# A nanobody against a putative quinol monooxygenase: learning the interface by substitution

The target is a putative quinol monooxygenase from Exiguobacterium.

Target sequence: MKMYALIGKLVTRSGNRDKLVSILSEAAKEVGGIAGCEAYRVHVSLDEPDTVFVYEVWKSEETHQASLTIPEVKAYIDQARPILENVERIATLELRS

Starting nanobody, numbered sequentially along the chain: DVQLVESGGGLVHPGGSLRLSCAASGRTSYIDSTGWFRQAPGKDREFVAAITRVFILTYYADSVQGRFTISRDNDKNSVYLQMNSLKPEDTAVYYCAASNGESLHIPVEDYDYWGRGTQVTVSS

Folding the sequences together gives this model.
């Protein structure tokens, strides 16, 4: 079974990076308990202020899509929205090791 | 594959309102950004509004800011454009477009899927 992975880039409004990290770190605890989530890792950029990267691994694209309808996940998304300037899915990946 | 179908266009008087719908079908997990564009006769297609799927970020062309609201219902795989305070210059064919990249700043040429459009006419 080939696992689905992705890298998201999230740019915050100025000065909100650590607030976003806090929101996403709490979400990672919730998401890590969801069936089908194999990894959810939050990173700050060392090069770009106000930029956060998330690396996610899921058993399938379908399991990732289903997670977005879970009320607790929606709640974290709602908390993040006001402090976000932009989001990008910069890679979709197939896990090989 | 993904298909987009617009609806809700029509004739309305100045100052009126319309709500456009864009229904997506097929493999909708490929859709991370949805935009509305419009094209008046003899003019280039112009950006109106965009919305992202996961974080529901929105942004609007200056000409519609405060009058138009883009929204989405992920359970129905649909995106809506509520158009209030309509003006004659809003008259155009409105197109729904979608991309597999989740970004607010997708150039028109990088949208992968397009609907056939719905006519909006604002006239006395």
């Amino acid at each position: 079974m080939k696992m689905y992975a992705l890298i998201g880039k999230l740019v915050t409004r100025s000065g909100n990076r650590d607030k976003l990290v806090s929101i996403l770190s709490e979400a990672a605890k919730e998401v890590g308990g969801i069936a089908g989530c194999e990894a959810y890792r939050v990173h700050v950029s060392l090069d770009e202020p106000d930029t956060v990267f998330v690396y996610e691994v899921w058993k399938s694209e379908e399991t990732h899509q289903a997670s977005l309808t879970i009320p607790e996940v929606k709640a974290y998304i709602d908390q993040a929205r006001p402090i976000l300037e932009n989001v990008e899915r910069i890679a979709t990946l197939e896990l090989r090791s | 594959d993904v298909q987009l179908v617009e609806s809700g266009g029509g004739l309305v008087h100045p100052g009126g309102s319309l709500r456009l719908s864009c229904a997506a079908s097929g493999r909708t997990s490929y859709i991370d950004s949805t935009g509305w564009f419009r094209q008046a006769p003899g003019k280039d297609r112009e950006f109106v509004a965009a919305i992202t799927r996961v974080f529901i970020l929105t942004y609007y062309a200056d000409s519609v800011q405060g009058r138009f609201t883009i929204s989405r219902d992920n359970d129905k795989n649909s995106v809506y454009l509520q158009m209030n305070s309509l003006k004659p210059e809003d008259t155009a064919v409105y197109y729904c477009a979608a991309s597999n990249g989740e970004s607010l700043h997708i150039p028109v040429e990088d949208y992968d899927y397009w609907g056939r459009g719905t006519q909006v006419t604002v006239s006395s």

Every structure and every ranking below is the output of a computational model, and no experiment has tested any of them.

## CDR2 and the target's helix residues

Q: The first template is the starting nanobody. Round one makes V54L/I56G, two substitutions in CDR2. One lengthens an oily side chain and the other removes a side chain altogether. How does the pair fare?

A: It ranks far lower, and the template stays as it is. In the template, the binder's Val54 packs against the target's Leu68 and Ile77, while Ile56 lies against the target's Arg81. After the change, the model places neither residue with confidence. Glycine has no side chain to offer Arg81, which may be part of the problem, but the pair cannot show which substitution does the harm.

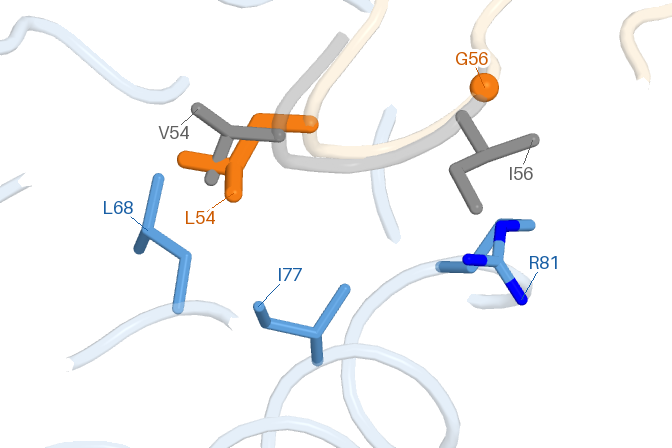
Close-up of V54L/I56G, with the old side chains in gray, the new ones in orange and the target's Leu68, Ile77 and Arg81 in blue. The close-ups each come from a single predicted structure, whose polar contacts are dashed; only those that persist from model to model count as bonds in the text.

Q: The next round makes I56E alone, putting an acid in CDR2 where an oily residue was. What does a negative charge do here?

A: It is predicted to improve binding, and the design with Glu56 becomes the new template. Ile56 could only rest against the target's Arg81, whereas Glu56 forms a salt bridge with it. The binder's Thr52 also comes to pack on the target's Val87. The likely reason for the gain is simple: opposite charges attract, and Arg81 is positive.

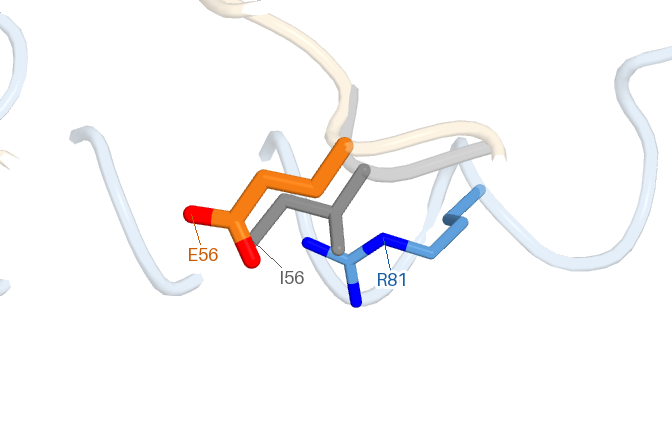
Close-up of I56E beside the target's Arg81.

Q: With Glu56 in place, V54L is made by itself. Does one extra carbon in this CDR2 side chain help?

A: No, the design ranks lower and the template is kept. Val54 packs on the target's Leu68, but the model finds no settled position for Leu54. Perhaps the longer side chain does not fit comfortably in this version of the binder.

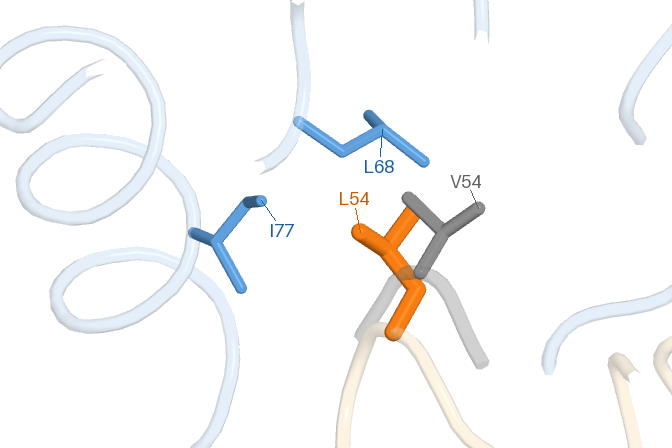
Close-up of V54L near the target's Leu68 and Ile77.

## CDR3 beside the target's strand residues

Q: Attention moves to CDR3 with E102L/L104I. The first substitution swaps an acid for an oily residue, and the second only changes where a side chain branches. What follows?

A: The modelled interaction gets weaker, and the template does not change. Glu102 packs on the target's Val87 and pairs backbone to backbone with Arg89. Leu102 packs on Arg89 but loses that backbone pairing. At position 104, light contact with the target's Glu85 and Asn86 becomes light contact with Asn86 and Val87. Elsewhere, the side chain of the binder's Tyr59 gains a hydrogen bond to the backbone of Glu85, while Thr52 loses its packing on Val87. Contacts are traded rather than simply lost, so they do not settle the cause, and neither substitution can be blamed alone.

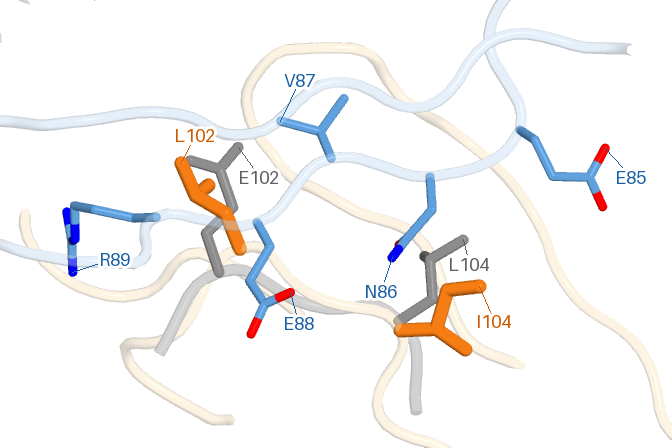
Close-up of E102L/L104I with the target's Glu85, Asn86, Val87, Glu88 and Arg89.

Q: S103Y puts a large aromatic side chain in CDR3 where a small polar one sat. Is more surface better?

A: Not by this prediction: the substitution ranks lower and is not carried forward. Ser103 has only slight contact with the target's Asn86 and Val87, while Tyr103 packs on Glu88. The new contact evidently does not pay for itself. One possible reason is that so bulky a side chain is hard to accommodate at this position.

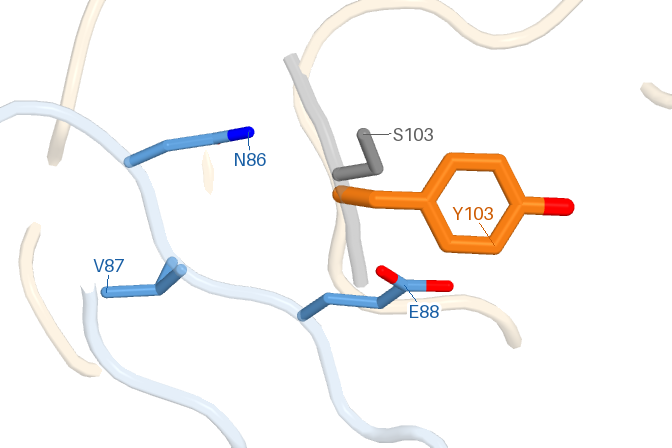
Close-up of S103Y with the target's Asn86, Val87 and Glu88.

## CDR1 and CDR3 around Arg89

Q: D32E/E102R pairs a CDR1 substitution, which lengthens an acid, with a CDR3 substitution that reverses a charge. Does the pair help or hurt?

A: It is predicted to bind more tightly, and it becomes the new template. Asp32 already has a salt bridge with the target's Arg89. Glu32 keeps it and packs on the same residue. Arg102 gives up the packing on Val87 and the backbone pairing with Arg89, keeping only slight contact with Glu88. Around them, the binder's Arg27 gains a salt bridge with the target's Glu61, and the backbones of Ser29 and Tyr30 each gain a hydrogen bond to Arg89. These added contacts may outweigh the losses in CDR3, but the two substitutions share the credit.

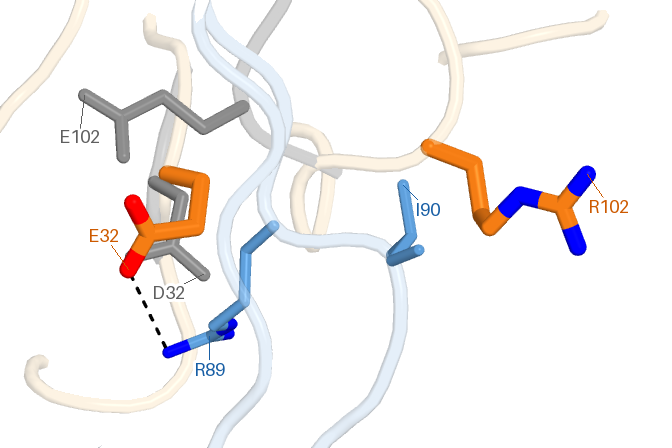
Close-up of D32E/E102R, with the old binder laid onto the new pose, near the target's Arg89 and Ile90.

Q: Now N100R/R102L shifts positive charge within CDR3, adding an arginine at 100 and replacing the one at 102 with leucine. Does the rearrangement pay?

A: The design ranks far lower, so the template remains. The backbone of Asn100 has a hydrogen bond to the target's Arg89, but Arg100 shows no steady contact with the target. Leu102 does better than Arg102 on contacts alone, packing on Glu88 and Arg89. Tyr30 loses its backbone hydrogen bond to Arg89. A long, charged Arg100 without a partner may be costly, though the pair does not isolate it.

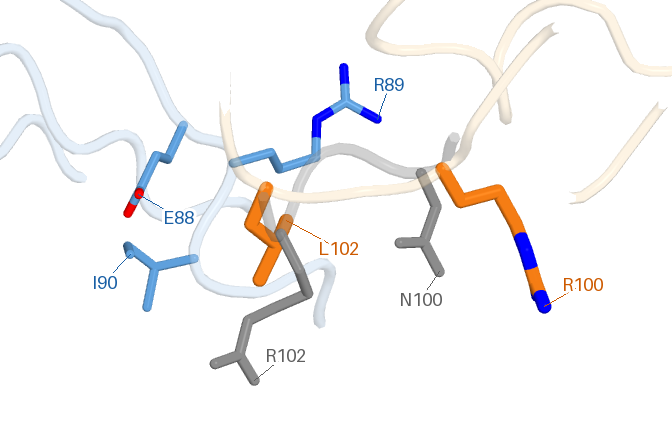
Close-up of N100R/R102L with the target's Glu88, Arg89 and Ile90.

## CDR2 between helix and strand

Q: L57F exchanges one oily CDR2 side chain for a larger, aromatic one. Is there room for it?

A: Apparently not, since the substitution ranks far lower and is dropped. Leu57 packs on the target's Arg81, Leu84, Asn86 and Val87, a busy set of neighbors. The model cannot place Phe57 with confidence. The rigid ring is probably too big for a spot that leucine fills well.

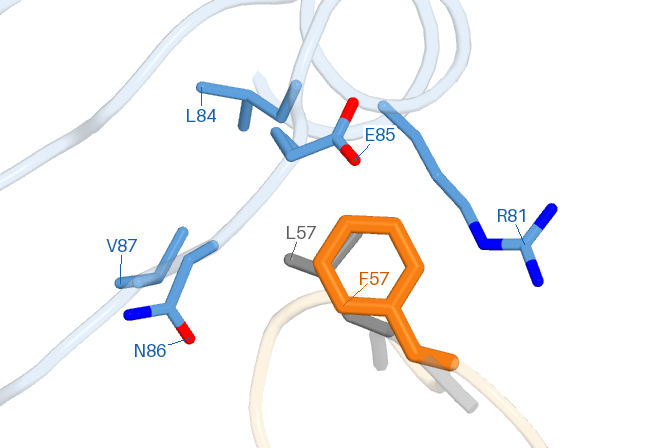
Close-up of L57F with the target's Arg81, Leu84, Glu85, Asn86 and Val87.

Q: E56R/N100R adds two arginines, one in CDR2 and one in CDR3. What happens when the charge at 56 is reversed in this company?

A: The pair is predicted to impair binding, and the template stands. Glu56 has a salt bridge with the target's Arg81. Arg56 finds a different partner, the target's Asp78, but lies close to Arg81, which carries the same charge. Arg100 again has no steady target contact, and the backbone hydrogen bond from Asn100 to Arg89 is gone. Tyr30 gains packing on Thr92 but loses its backbone hydrogen bond to Arg89, and Tyr59 loses one to Asn86. Repulsion near Arg81 is a plausible factor, but N100R came along too.

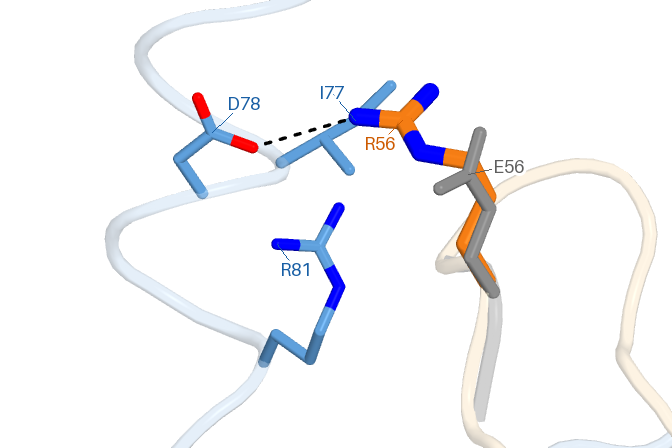
Close-up of E56R with the target's Ile77, Asp78 and Arg81.

Q: V54L returns on the current template, which now carries Glu32, Glu56 and Arg102. Does the new setting change the answer?

A: The design still ranks lower, so Val54 stays. Valine packs on the target's Leu68 and Ile77, while leucine makes only light contact with His64, Leu68 and Val87. Arg102 gains packing on Glu88, but the backbone of Asn100 loses its hydrogen bond to Arg89. Here the longer side chain seems to give up good oily contact without finding a replacement.

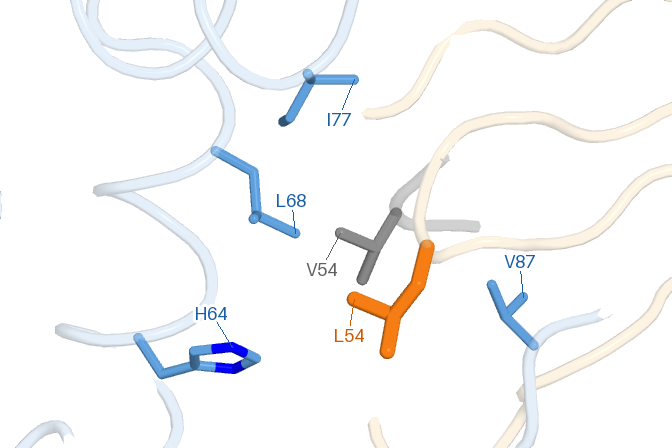
Close-up of V54L with the target's His64, Leu68, Ile77 and Val87.

## CDR3 along Val87 and Arg89

Q: G101R/R102L again moves an arginine within CDR3, this time to position 101, with leucine at 102. How does this arrangement compare?

A: It ranks higher and becomes the new template. Leu102 packs on the target's Val87 and Arg89, where Arg102 had only slight contact with Glu88. The backbone pairing with Arg89, made by Gly101 in the old template, is now made by Leu102. Arg101 has no steady target contact. There are costs as well: Arg27 loses its salt bridge with Glu61, and Ser29 loses hydrogen bonds to Glu61 and, from its backbone, to Arg89. Oily contact between Leu102 and Val87 may repay them, but the gain belongs to the pair.

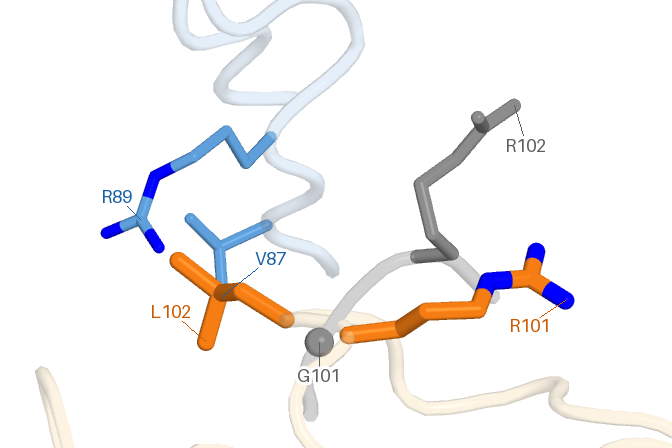
Close-up of G101R/R102L, with the old binder laid onto the new pose, near the target's Val87 and Arg89.

Q: I106T replaces an oily CDR3 side chain with a smaller, more polar one. Does it matter?

A: Very much, by this prediction: the design ranks far lower, and Ile106 is kept. Yet neither Ile106 nor Thr106 has a steady contact with the target, so the contacts do not explain the drop. The residue may matter to the shape of the binder itself, but that is only a guess.

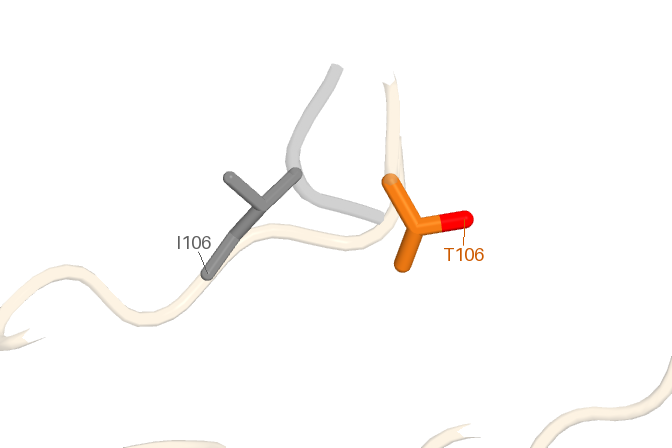
Close-up of I106T, where no target residue is near enough to be drawn.

Q: L102E restores the acid that the starting nanobody had at this CDR3 position. Would the current template do as well with it?

A: It would not; the modelled interaction gets weaker, and Leu102 stays. Glu102 still packs on the target's Val87 but loses both the packing on Arg89 and the backbone pairing with it. This is a single substitution, so the comparison is clean: in this template, leucine is preferred to glutamate. An oily side chain probably suits Val87 better than a charged one.

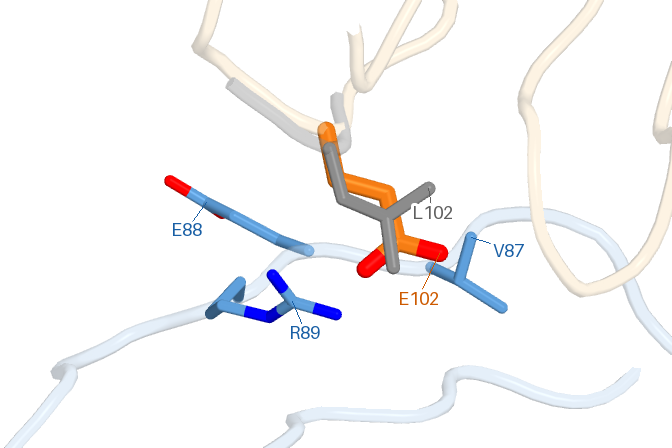
Close-up of L102E with the target's Val87, Glu88 and Arg89.

Q: L104I keeps the size and oiliness of a CDR3 side chain and changes only its shape. Is that a neutral swap?

A: No, it ranks lower and is not adopted. Both leucine and isoleucine pack on the target's Asn86, so the listed contacts give no reason. The different branching may fit less well, but nothing here shows it directly.

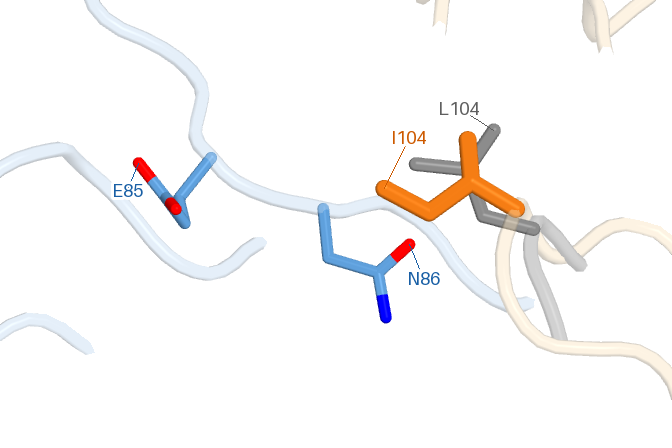
Close-up of L104I with the target's Glu85 and Asn86.

Q: V54L/L104I joins a CDR2 substitution to the CDR3 one just seen. Can the two together do better?

A: The pair is predicted to bind more weakly, leaving the template unchanged. Val54 only lightly touches the target's Leu68, Ile77 and Val87, whereas Leu54 packs on Ile77. Position 104 packs on Asn86 before and after. Since L104I ranks lower by itself on this same template, it may account for the loss, despite the better contact at 54.

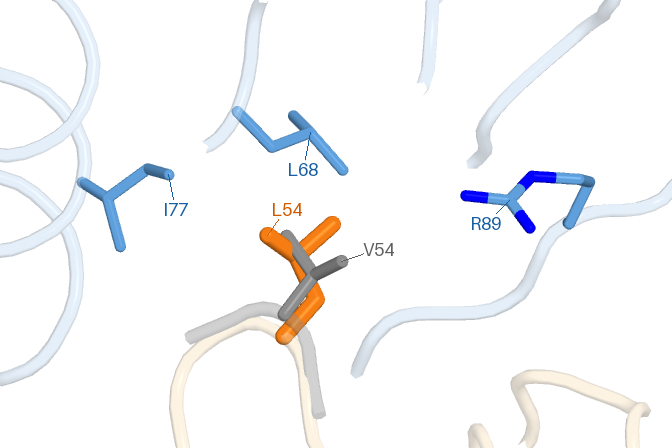
Close-up of V54L, from the V54L/L104I pair, with the target's Leu68, Ile77 and Arg89.

## All three loops around the strand

Q: E32D/L57P shortens the acid in CDR1 and puts a proline in CDR2. What does the combination do?

A: It ranks lower, and neither substitution is kept. Glu32 has a salt bridge with the target's Arg89 and a hydrogen bond to Gln65; Asp32 keeps only the salt bridge. Pro57 still packs on Asn86 and Val87 but loses Leu84. Two contacts appear, with Glu56 packing on Arg81 and the backbone of Asn100 bonding to Arg89, but they do not rescue the design. Proline's smaller oily surface may contribute, though the shorter acid could as well.

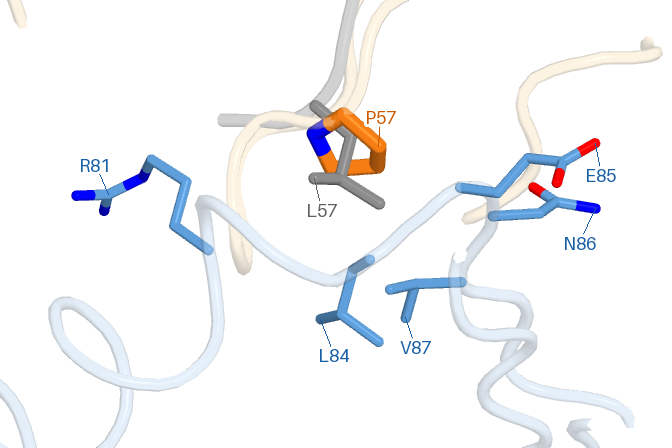
Close-up of L57P with the target's Arg81, Leu84, Glu85, Asn86 and Val87.

Q: V54L is now made alone on the template with Arg101 and Leu102. Does leucine belong in CDR2 this time?

A: Yes, it is predicted to improve binding, and Leu54 joins the new template. Val54's light contacts with the target's Leu68, Ile77 and Val87 give way to firmer packing on Ile77, probably because the longer side chain reaches it better. The same substitution ranked lower on earlier templates, so its value depends on the rest of the binder. It also ranked lower when joined to L104I, which strengthens the case against isoleucine at 104.

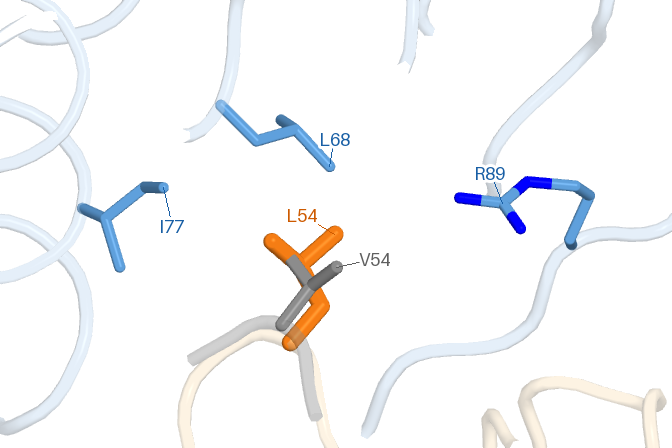
Close-up of V54L with the target's Leu68, Ile77 and Arg89.

Q: E32D/S103Y combines the shorter acid in CDR1 with the large aromatic residue in CDR3. Do they work together?

A: The pair ranks lower, and the template holds. Asp32 keeps the salt bridge with the target's Arg89. Tyr103 packs on Asn86 and Glu88, where Ser103 only lightly touched Val87 and Glu88. The backbones of Asn100 and Leu104 even gain hydrogen bonds, to Arg89 and Asn86. More contacts, then, but a weaker prediction. S103Y also ranked lower alone, so its bulk may be a burden here too, but the pair leaves the shares unclear.

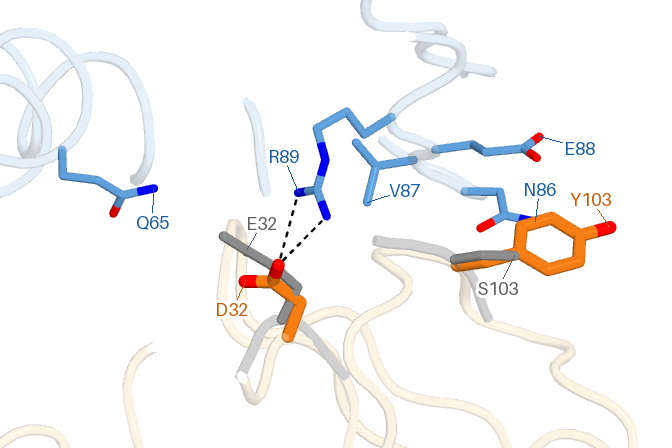
Close-up of E32D/S103Y with the target's Gln65, Asn86, Val87, Glu88 and Arg89.

Q: E56K/L102Y reverses a charge in CDR2 and brings an aromatic ring into CDR3. What is the result?

A: The design ranks far lower, and the template is unchanged. Glu56 and Lys56 both have only slight contact with the target's Arg81. Tyr102 keeps the packing on Val87 and Arg89 and the backbone pairing with Arg89, but loses Glu88. The damage also spreads: Phe55 loses its packing on Leu10 and Ala80, and Leu104 loses Asn86. Lysine has the same charge as Arg81, which may contribute, but the pair does not separate the two causes.

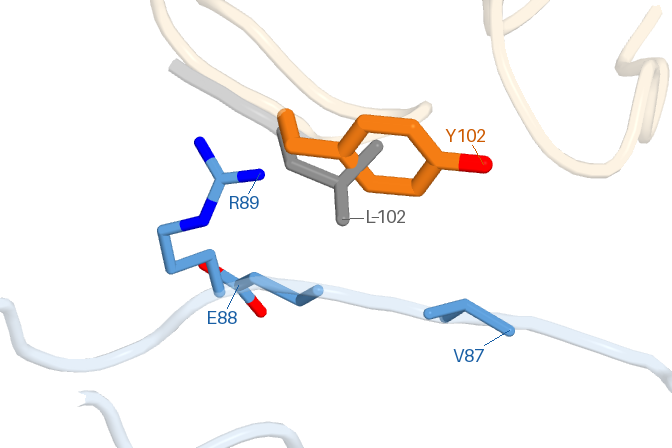
Close-up of L102Y with the target's Val87, Glu88 and Arg89.

## The best design

The overall best is the template with Leu54. It differs from the starting nanobody by D32E, V54L, I56E, G101R and E102L, and is predicted to bind far more tightly, with moderate confidence in the modelled interface.

Best design: DVQLVESGGGLVHPGGSLRLSCAASGRTSYIESTGWFRQAPGKDREFVAAITRLFELTYYADSVQGRFTISRDNDKNSVYLQMNSLKPEDTAVYYCAASNRLSLHIPVEDYDYWGRGTQVTVSS

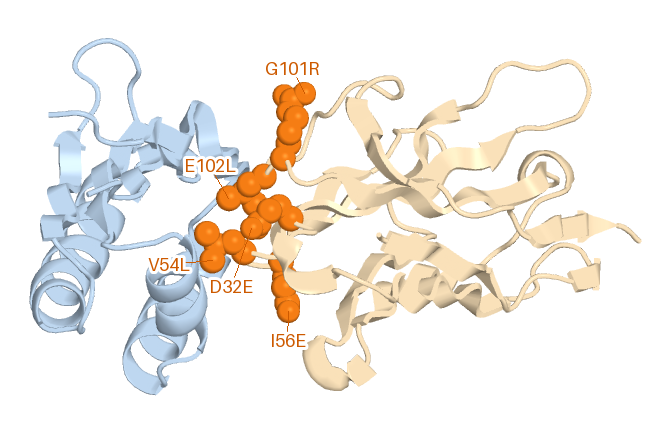
The whole complex of the best design, with the target in pale blue, the binder in pale orange and the side chains that differ from the start as orange spheres.

## What this target wants from a binder

The predictions favor an oily CDR2 and CDR3 surface, with acids placed to meet the target's arginines.

In CDR2, Phe55 spans the target's Leu10, Ile77, Ala80, Leu84 and Val87, and its backbone bonds to Arg81. It was never substituted, so its importance is inferred from contacts alone. Position 57 favors leucine: phenylalanine ranks far lower, and proline lost in a pair. Position 54 accepts leucine against Ile77, but only with the right CDR3 beside it. Position 56 favors an acid near Arg81. Glycine, arginine and lysine there all ranked lower, each alongside another substitution.

In CDR3, leucine at 102 suits Val87 and Arg89 and clearly outranks glutamate in the later template. Leucine at 104 is favored over isoleucine, for reasons the contacts do not show. Ile106 is best left alone even though it does not steadily touch the target. Arg101 came in with Leu102, so its own worth is unknown.

In CDR1, an acid at 32 pairs with Arg89. Glutamate appears in the better designs, but it was never compared with aspartate in isolation.

What to avoid, on these predictions, is tyrosine at 103 and, less certainly, arginine at 100, which lost both times but always in a pair. A broader caution also emerges: a new contact does not guarantee a better design, and a substitution that fails in one template may succeed in another.